Reading a binder against an SCP2 domain, one mutation at a time

The target is an SCP2 domain-containing protein from Bacteria, and the site on it poses a mixed chemical problem. Two acids, Glu38 and Glu56, sit near the aromatic ring of Phe83. Around them are His81, Tyr82 and a loop running through Ser84, Arg85, Ser86 and Gly87, which exposes polar backbone groups. Further along lie Asn63, Arg67, Asn139, Asn143 and Tyr146. A binder has to satisfy charge, cover greasy surface and meet polar groups, all within one small footprint.

Every structure and every outcome here is computed from models, not measured at the bench, so each effect on binding is a prediction.

Target sequence: MNVNFTITFDYQKFYKEEEFSQTESELRGKIASAKAIEGAVVLDAENQPTIEIIDELLPWIQNLCFRAVSQLMNGEEVRIHYFSRSGYLDLKPVGDNIEVSGNKTASGVYPKSTLLAALFACGERFDALMREIKSNDPNVIGNLNYMRQFAEMAREVLR

The binder is a minibinder of three helices, and helices 1 and 3 do most of the touching.

Starting binder, the first working design: MKKLSKKEFNAVLRKYQKEARDLYYALINVGTEEQVIGVLKEAYNEWKDAVKKAGAANADELVKELEEYLESMIAHVKLHHS

The two are predicted to dock like this:
């Protein structure tokens, strides 16, 4: 199972994580000065439809990749609302699985440990990229710091 | 009474959704939960009044979409303060 993020500046071209190498100074500069980092979080697994969440990334990395990990480990059901439009994604623990559904996306059923590890790994790759790029926008900086509190909580429950 | 085209409808919807996000980012780290929700509700009422005053035949549909989006933004405010 893979969970990945993409970044877009125009909602036409979505750049994969590997397209932000250190030599891509123009793309990295666009992120550094952005007031909102837009893109998609993509859940992809064998024999399941792809779940693609197109929105501002920071709320989704924080709430899906980090906060939901702690919540789901505690047996809680989670609803995550879209930030840029109406809609939501639901995550429901059922035995050793998580049922993922939404009113704007495909649905899927995933092994709990596999899904949570993939979500956390995606969030950590996003955070690593943001630490390299070093945003100059005060709201993005503050929101990244807040996100990192949930990353630490998720790391603790996954240890 | 003029009906907004799909393009015009979506342009107005996205404009107000952006205003809501701008308010959220301006206030979320400095206001209380109640203050941020209050500002968002006041903005929604202003948008609703403007949409209804413009008098398009499909104004009620646009107001419904804006109300649904307000509910999503309120959920984000509550999650941030929880």
């Amino acid at each position: 199972m893979n969970v990945n993020f993409t970044i877009t500046f125009d909602y036409q071209k979505f750049y994969k994580e590997e397209e932000f190498s250190q030599t891509e100074s123009e793309l990295r500069g666009k992120i550094a000065s952005a007031k909102a980092i837009e893109g998609a979080v993509v859940l992809d697994a064998e024999n399941q439809p792809t779940i693609e969440i197109i929105d501002e990334l920071l709320p989704w990395i924080q709430n899906l990749c980090f906060r939901a990990v702690s919540q789901l480990m505690n047996g809680e059901e989670v609803r995550i609302h879209y930030f840029s439009r109406s809609g939501y994604l639901d995550l429901k623990p059922v035995g050793d699985n998580i049922e993922v559904s939404g009113n704007k996306t495909a649905s899927g059923v995933y092994p709990k440990s596999t899904l949570l590890a993939a979500l956390f790994a995606c969030g950590e790759r996003f955070d690593a990229l943001m630490r390299e790029i070093k945003s100059n926008d005060p709201n993005v900086i503050g929101n990244l710091n807040y996100m990192r509190q949930f990353a630490e909580m998720a790391r603790e429950v996954l240890r | 009474m003029k009906k907004l085209s799909k393009k015009e409808f979506n342009a107005v919807l996205r404009k107000y959704q952006k205003e809501a996000r701008d308010l959220y980012y301006a206030l979320i780290n400095v206001g209380t939960e109640e203050q941020v929700i209050g500002v968002l509700k006041e903005a929604y009422n202003e948008w609703k009044d403007a949409v209804k005053k413009a008098g398009a035949a499909n104004a009620d549909e646009l107001v419904k979409e804006l109300e649904e989006y307000l509910e999503s933004m309120i959920a984000h405010v509550k999650l941030h303060h929880s």

Is the interaction with the target likely to be reinforced by Q17L, S72L and H80F together? In the working design, Gln17 on helix 1 only grazes the target's Ser84 and Arg85. On helix 3, Ser72 packs against His81, while His80 packs on Tyr146 and bonds to it through its own backbone. No, binding is likely undermined, and the predicted loss is large. The working design stays. The model cannot place this variant reliably, so there are no new contacts to read. One likely factor is that three polar side chains become nonpolar at once, though the variant cannot say which matters.

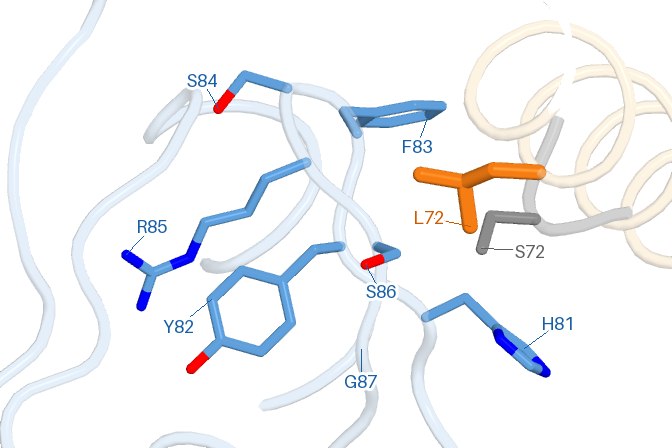
Close-up of S72L, with the old side chain in gray, the new one in orange and target residues His81 to Gly87 in blue. Each close-up shows one of several predicted models, with close polar atoms joined by dashes; some don't hold up in repeat predictions, and the text doesn't count them.

I was wondering whether you might tell me if M73V, L79Q and H80I, made together, give a weaker binder of the target. All three are on helix 3. Met73 packs on the target's Phe83, Leu79 packs on Asn63 and Arg67 and makes a backbone bond to Arg67, and His80 sits on Tyr146. Yes, a much weaker binder, by prediction, and the working design is kept. Again the modelled pose is too uncertain to yield contacts. The variant trims Met73 and puts a polar amide in place of Leu79, so lost nonpolar packing is a plausible cause, but the three mutations are not separated.

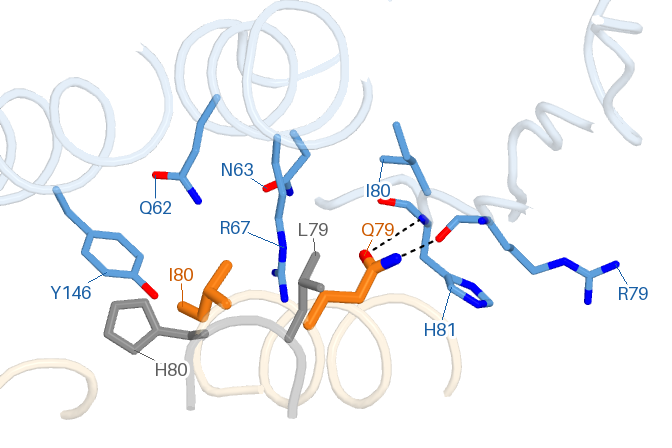
Close-up of L79Q and H80I, with target residues including Asn63, Arg67, His81 and Tyr146.

After the H80Y mutation alone, is binding to the target going down? His80 packs on the target's Tyr146 and holds it with a backbone hydrogen bond. No, it stays about level in the prediction, so the working design does not change. Tyr80 keeps both contacts. One polar aromatic ring replaces another, which probably explains why so little shifts.

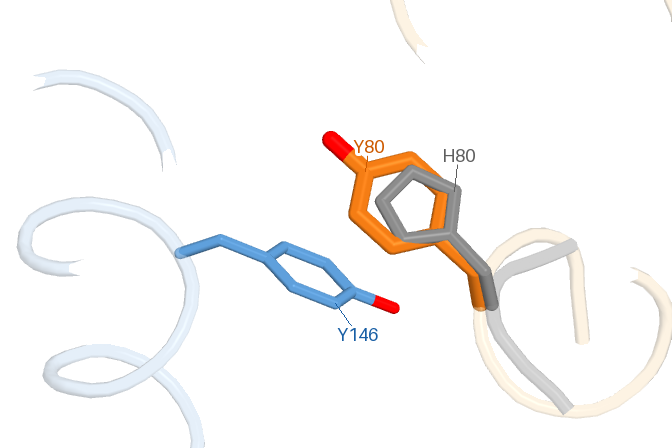
Close-up of H80Y beside the target's Tyr146.

Characterise the effect of Q17I, N29K and H76N on binding to the target. Gln17 still only grazes Ser84 and Arg85. Asn29, in the loop after helix 1, barely reaches Asn143. His76 on helix 3 bonds to the backbone of His81 and Tyr82 and packs on both and on Phe83. Favourable: binding is predicted to improve greatly, and this variant becomes the working design. Ile17 now packs on Ser84, Lys29 bonds to Asn143 and to the backbone of Asn139, and Asn76 keeps its bond to the backbone of Tyr82 and its packing on Phe83. Elsewhere, the binder's Arg21 adds a salt bridge with Glu38, and Ser72 gains a bond to the backbone of Gly87. Lysine's longer reach probably helps in the loop, but the three mutations share the credit.

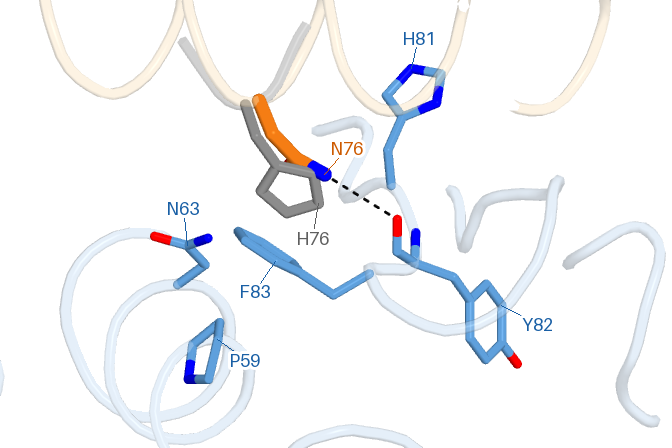
Close-up of H76N, with target residues Pro59, Asn63, His81, Tyr82 and Phe83.

Is binding impaired by H80Y, now made on the new working design? His80 has the same packing and backbone bond to Tyr146 as before. Not at all; it is predicted to be enhanced, and Tyr80 is carried forward. The contacts listed are identical before and after, so they do not explain the gain, nor why the same mutation is neutral in the earlier background.

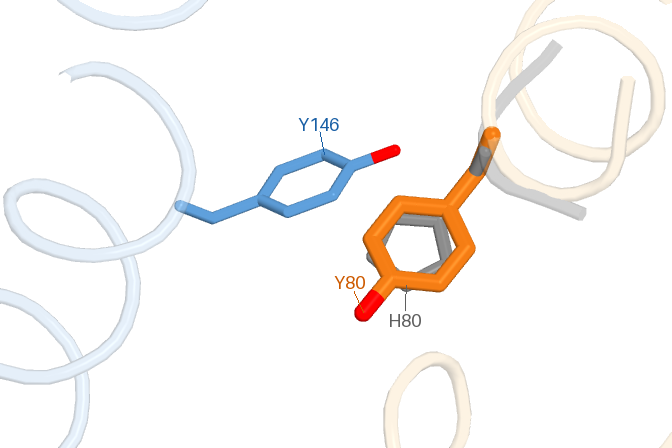
Close-up of H80Y in the later background, beside the target's Tyr146.

What happens to affinity for the target when S72P and A75Q are introduced into the binder? Ser72 bonds to His81 and to the backbone of Gly87, and Ala75, one turn along helix 3, packs on His81. Affinity falls, and by a lot, in the prediction; the working design stands. No trustworthy pose comes out of the model. Proline lacks the backbone N–H that a helix uses, so helix 3 may be disturbed, though the larger Gln75 could also contribute.

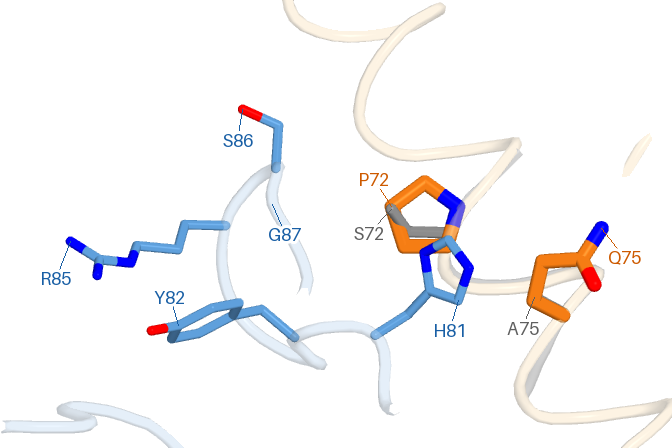
Close-up of S72P and A75Q, with target residues His81, Tyr82, Arg85, Ser86 and Gly87.

Is the interaction with the target likely to be reinforced by Y25M and Y69W? Tyr25 on helix 1 bonds to Glu56 and packs on it and on Asn143. Tyr69 on helix 3 bonds to the backbone of Phe83 and packs on Phe83, Arg85 and Ser86. No, it is likely undermined, with a large predicted loss, and neither mutation is kept. The model settles on no dependable arrangement. Tryptophan has no hydroxyl, so the bond from position 69 to Phe83's backbone may be what goes missing, but Y25M is present too.

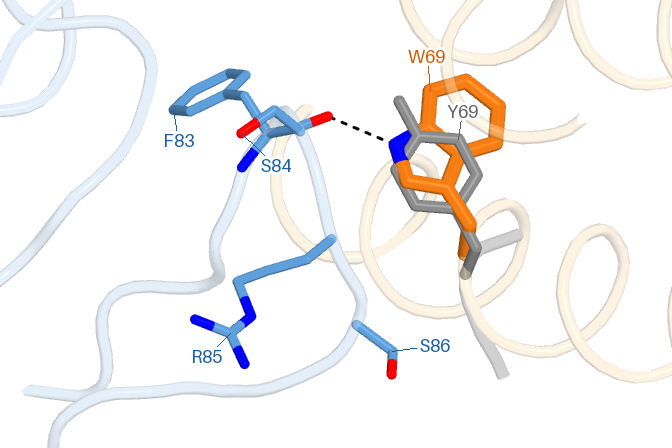
Close-up of Y69W, with target residues Phe83, Ser84, Arg85 and Ser86.

I was wondering whether you might tell me if the Y16F and G31A changes make this a weaker binder of the target. Tyr16 on helix 1 and Gly31 in the following loop have no steady contact with the target. Not weaker; stronger, in fact, by prediction, and both mutations join the working design. Phe16 and Ala31 do not touch the target either, so the contacts offer no explanation. An effect on the binder's own fold is possible, since alanine is less flexible than glycine.

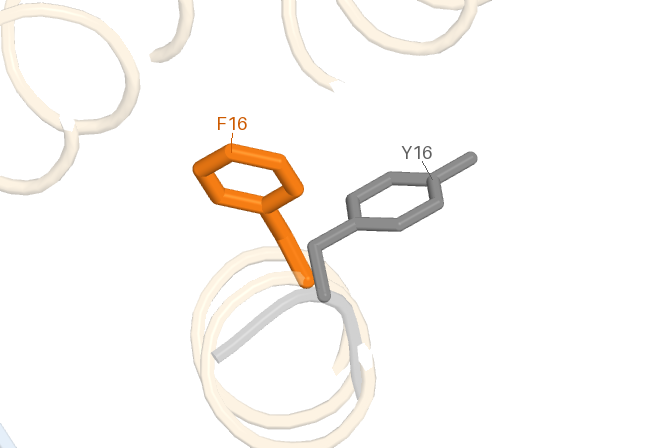
Close-up of Y16F, where no target residue is close enough to be drawn.

After R21Y and Y69D, is binding to the target going down? Arg21 on helix 1 forms salt bridges with Glu38 and Glu56 and packs on Glu56 and Phe83, while Tyr69 bonds to Phe83's backbone and packs on Phe83 and Arg85. Yes, it goes down sharply in the prediction, and the working design remains. The variant's pose is not reliable enough to interpret. Removing a positive charge that faces two acids is a likely contributor, with the loss of Tyr69's ring confounded alongside it.

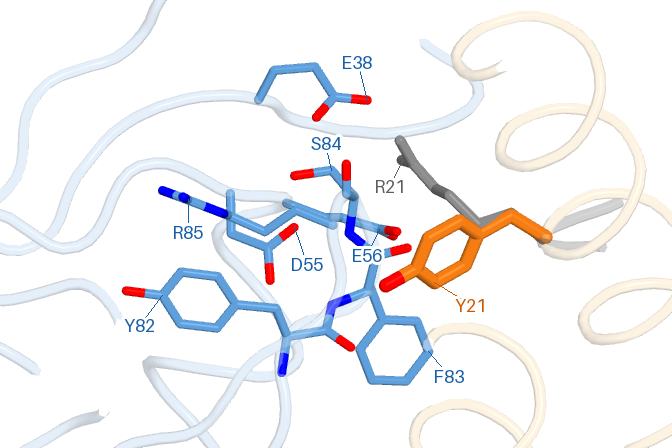
Close-up of R21Y, the variant laid onto the earlier design's pose, with target residues including Glu38, Glu56, Phe83 and Arg85.

Characterise the effect of R21K, S72E and N76H on binding to the target. Arg21 bridges Glu38 and Glu56, Ser72 packs on His81 and bonds to the backbone of Gly87, and Asn76 bonds to the backbone of Tyr82 and packs on Phe83. Unfavourable: binding is predicted to suffer, though less drastically than in the collapses above, and the working design holds. Lys21 keeps Glu56 but loses the salt bridge with Glu38. Glu72 and His76 actually add contacts around His81, while Leu79 loses its backbone bond to Arg67. The lost salt bridge is a reasonable suspect, not a proven one.

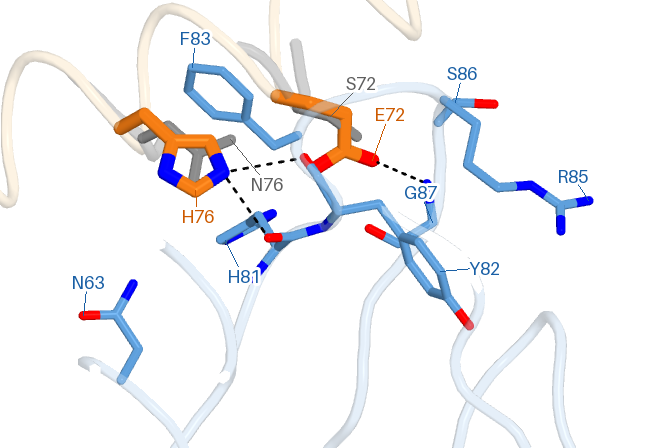
Close-up of S72E and N76H, with target residues including His81, Tyr82, Phe83, Ser86 and Gly87.

Is binding impaired by Y25F? Tyr25 bonds to Glu56 and packs on Glu56, Phe83 and Asn143. Yes, impaired, and heavily so in the prediction, so Tyr25 stays. Phe25 still packs on Glu56 and Phe83 and picks up Pro59, but the bond to Glu56 is gone. The likely trouble is a nonpolar ring left against a charged acid with nothing polar to offer it.

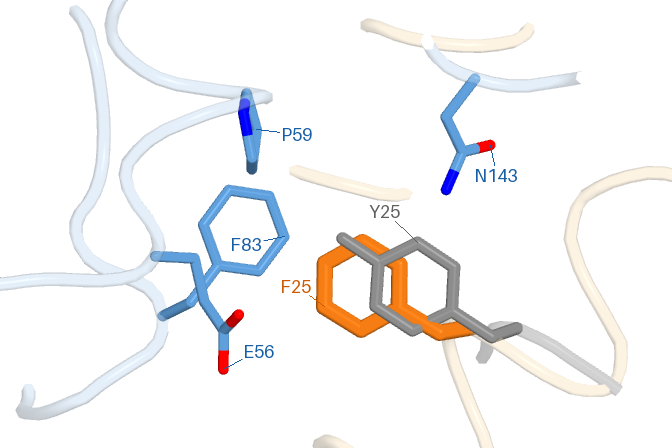
Close-up of Y25F, with target residues Glu56, Pro59, Phe83 and Asn143.

What happens to affinity for the target when N76H is introduced into the binder by itself? Asn76 bonds to the backbone of Tyr82 and packs on Phe83. Affinity falls a long way, by prediction, and Asn76 is retained. His76 makes more contacts, bonding to the backbone of both His81 and Tyr82 and packing on both and on Phe83. Counting contacts would therefore mislead. Ser72 loses its bond to Gly87's backbone, perhaps because the bulkier ring shifts the fit.

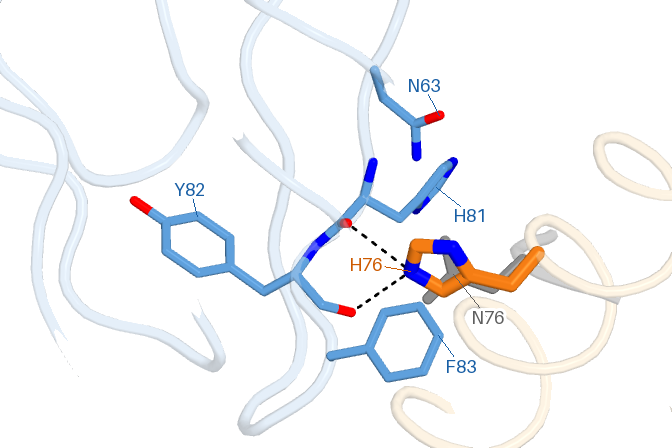
Close-up of N76H, with target residues Asn63, His81, Tyr82 and Phe83.

Is the interaction with the target likely to be reinforced by R21Y alone? Arg21 has its salt bridges with Glu38 and Glu56 and its packing on Glu56 and Phe83. No, it is likely undermined, with a large predicted loss, and Arg21 stays. Tyr21 bonds to Glu56 and packs on it and on Phe83, but Glu38 loses its partner and neighbouring Tyr25 loses its hold on Glu56 and Phe83. A neutral side chain probably cannot replace a positive charge between two acids.

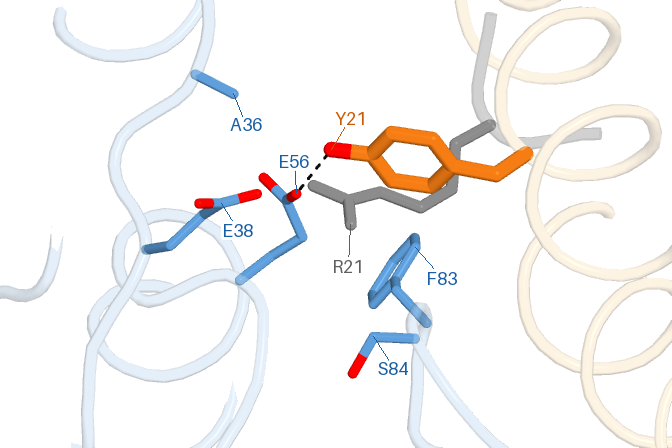
Close-up of R21Y, with target residues Ala36, Glu38, Glu56, Phe83 and Ser84.

I was wondering whether you might tell me if Y25T, A54E and E68A make this a weaker binder of the target. Tyr25 bonds to Glu56 and packs on Glu56, Phe83 and Asn143. Ala54 on helix 2 has no steady contact, and Glu68 on helix 3 only brushes Ser86. Not weaker; stronger, by prediction, and the three mutations become part of the working design. Thr25 is left with just a slight touch on Asn139, Glu54 reaches nothing, and Ala68 still brushes Ser86. Lys29 gains a bond to Asn139. Thr25 is small and polar, so unlike phenylalanine it presses no greasy ring on Glu56, but the gain cannot be assigned to any one mutation.

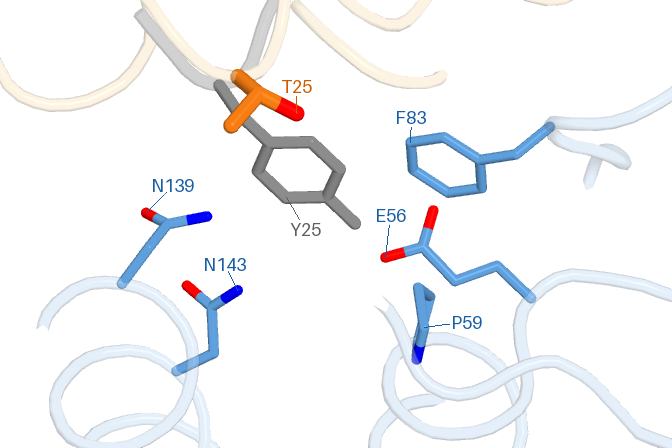
Close-up of Y25T, with target residues Glu56, Pro59, Phe83, Asn139 and Asn143.

After the Y80M mutation, is binding to the target going down? Tyr80 packs on the target's Tyr146 and bonds to it through its backbone. Yes, it goes down, and steeply, in the prediction; Tyr80 stays. Met80 still packs on Tyr146, but the backbone bond disappears. Methionine lacks both the aromatic ring and the polar group of tyrosine, which may leave this end of helix 3 less well held.

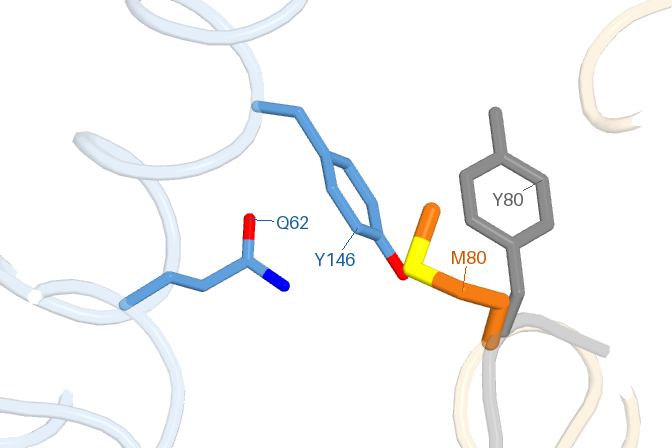
Close-up of Y80M, with target residues Gln62 and Tyr146.

The best design overall is therefore the variant that brought in Y25T, A54E and E68A, on top of Q17I, N29K, H76N, H80Y, Y16F and G31A. It is predicted to bind far more strongly than the starting binder.

Final binder: MKKLSKKEFNAVLRKFIKEARDLYTALIKVATEEQVIGVLKEAYNEWKDAVKKEGAANADELVKELEAYLESMIANVKLYHS

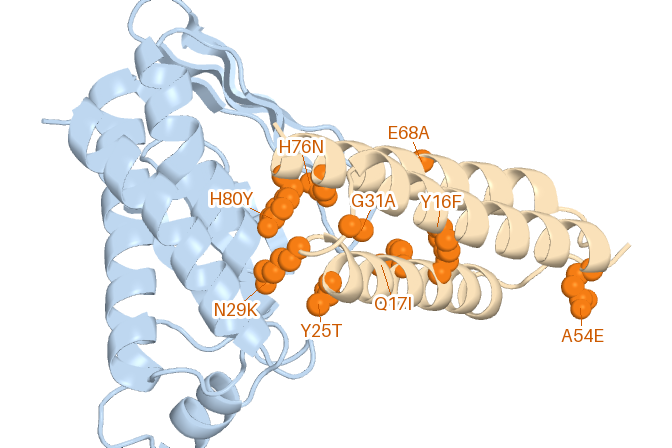
The whole final complex, target in pale blue and binder in pale orange, with the side chains that differ from the start shown as orange spheres.

What does this target want from a binder? The predictions favor a positive charge at position 21, where arginine bridges Glu38 and Glu56; tyrosine there fails even alone, and lysine appears only in a weaker combination. They favor asparagine at 76 over the bulkier histidine, and tyrosine at 80, against Tyr146, over methionine. At 25, phenylalanine against Glu56 is to be avoided, while threonine is acceptable in the company it was tried in.

Other positions carry more doubt, because their mutations came in groups. Tyr69, bonded to Phe83's backbone, and the small, polar Ser72, beside His81 and Gly87, are best left alone, as every variant that changes either one is predicted to be worse. Nonpolar Met73 and Leu79 also look worth keeping, as does small Ala75. Lys29, reaching Asn139 and Asn143, and Ile17, packing on Ser84, arrive with a large predicted gain that they share with Asn76. Finally, the predictions advise against proline within helix 3, and against judging a mutation by how many contacts it adds.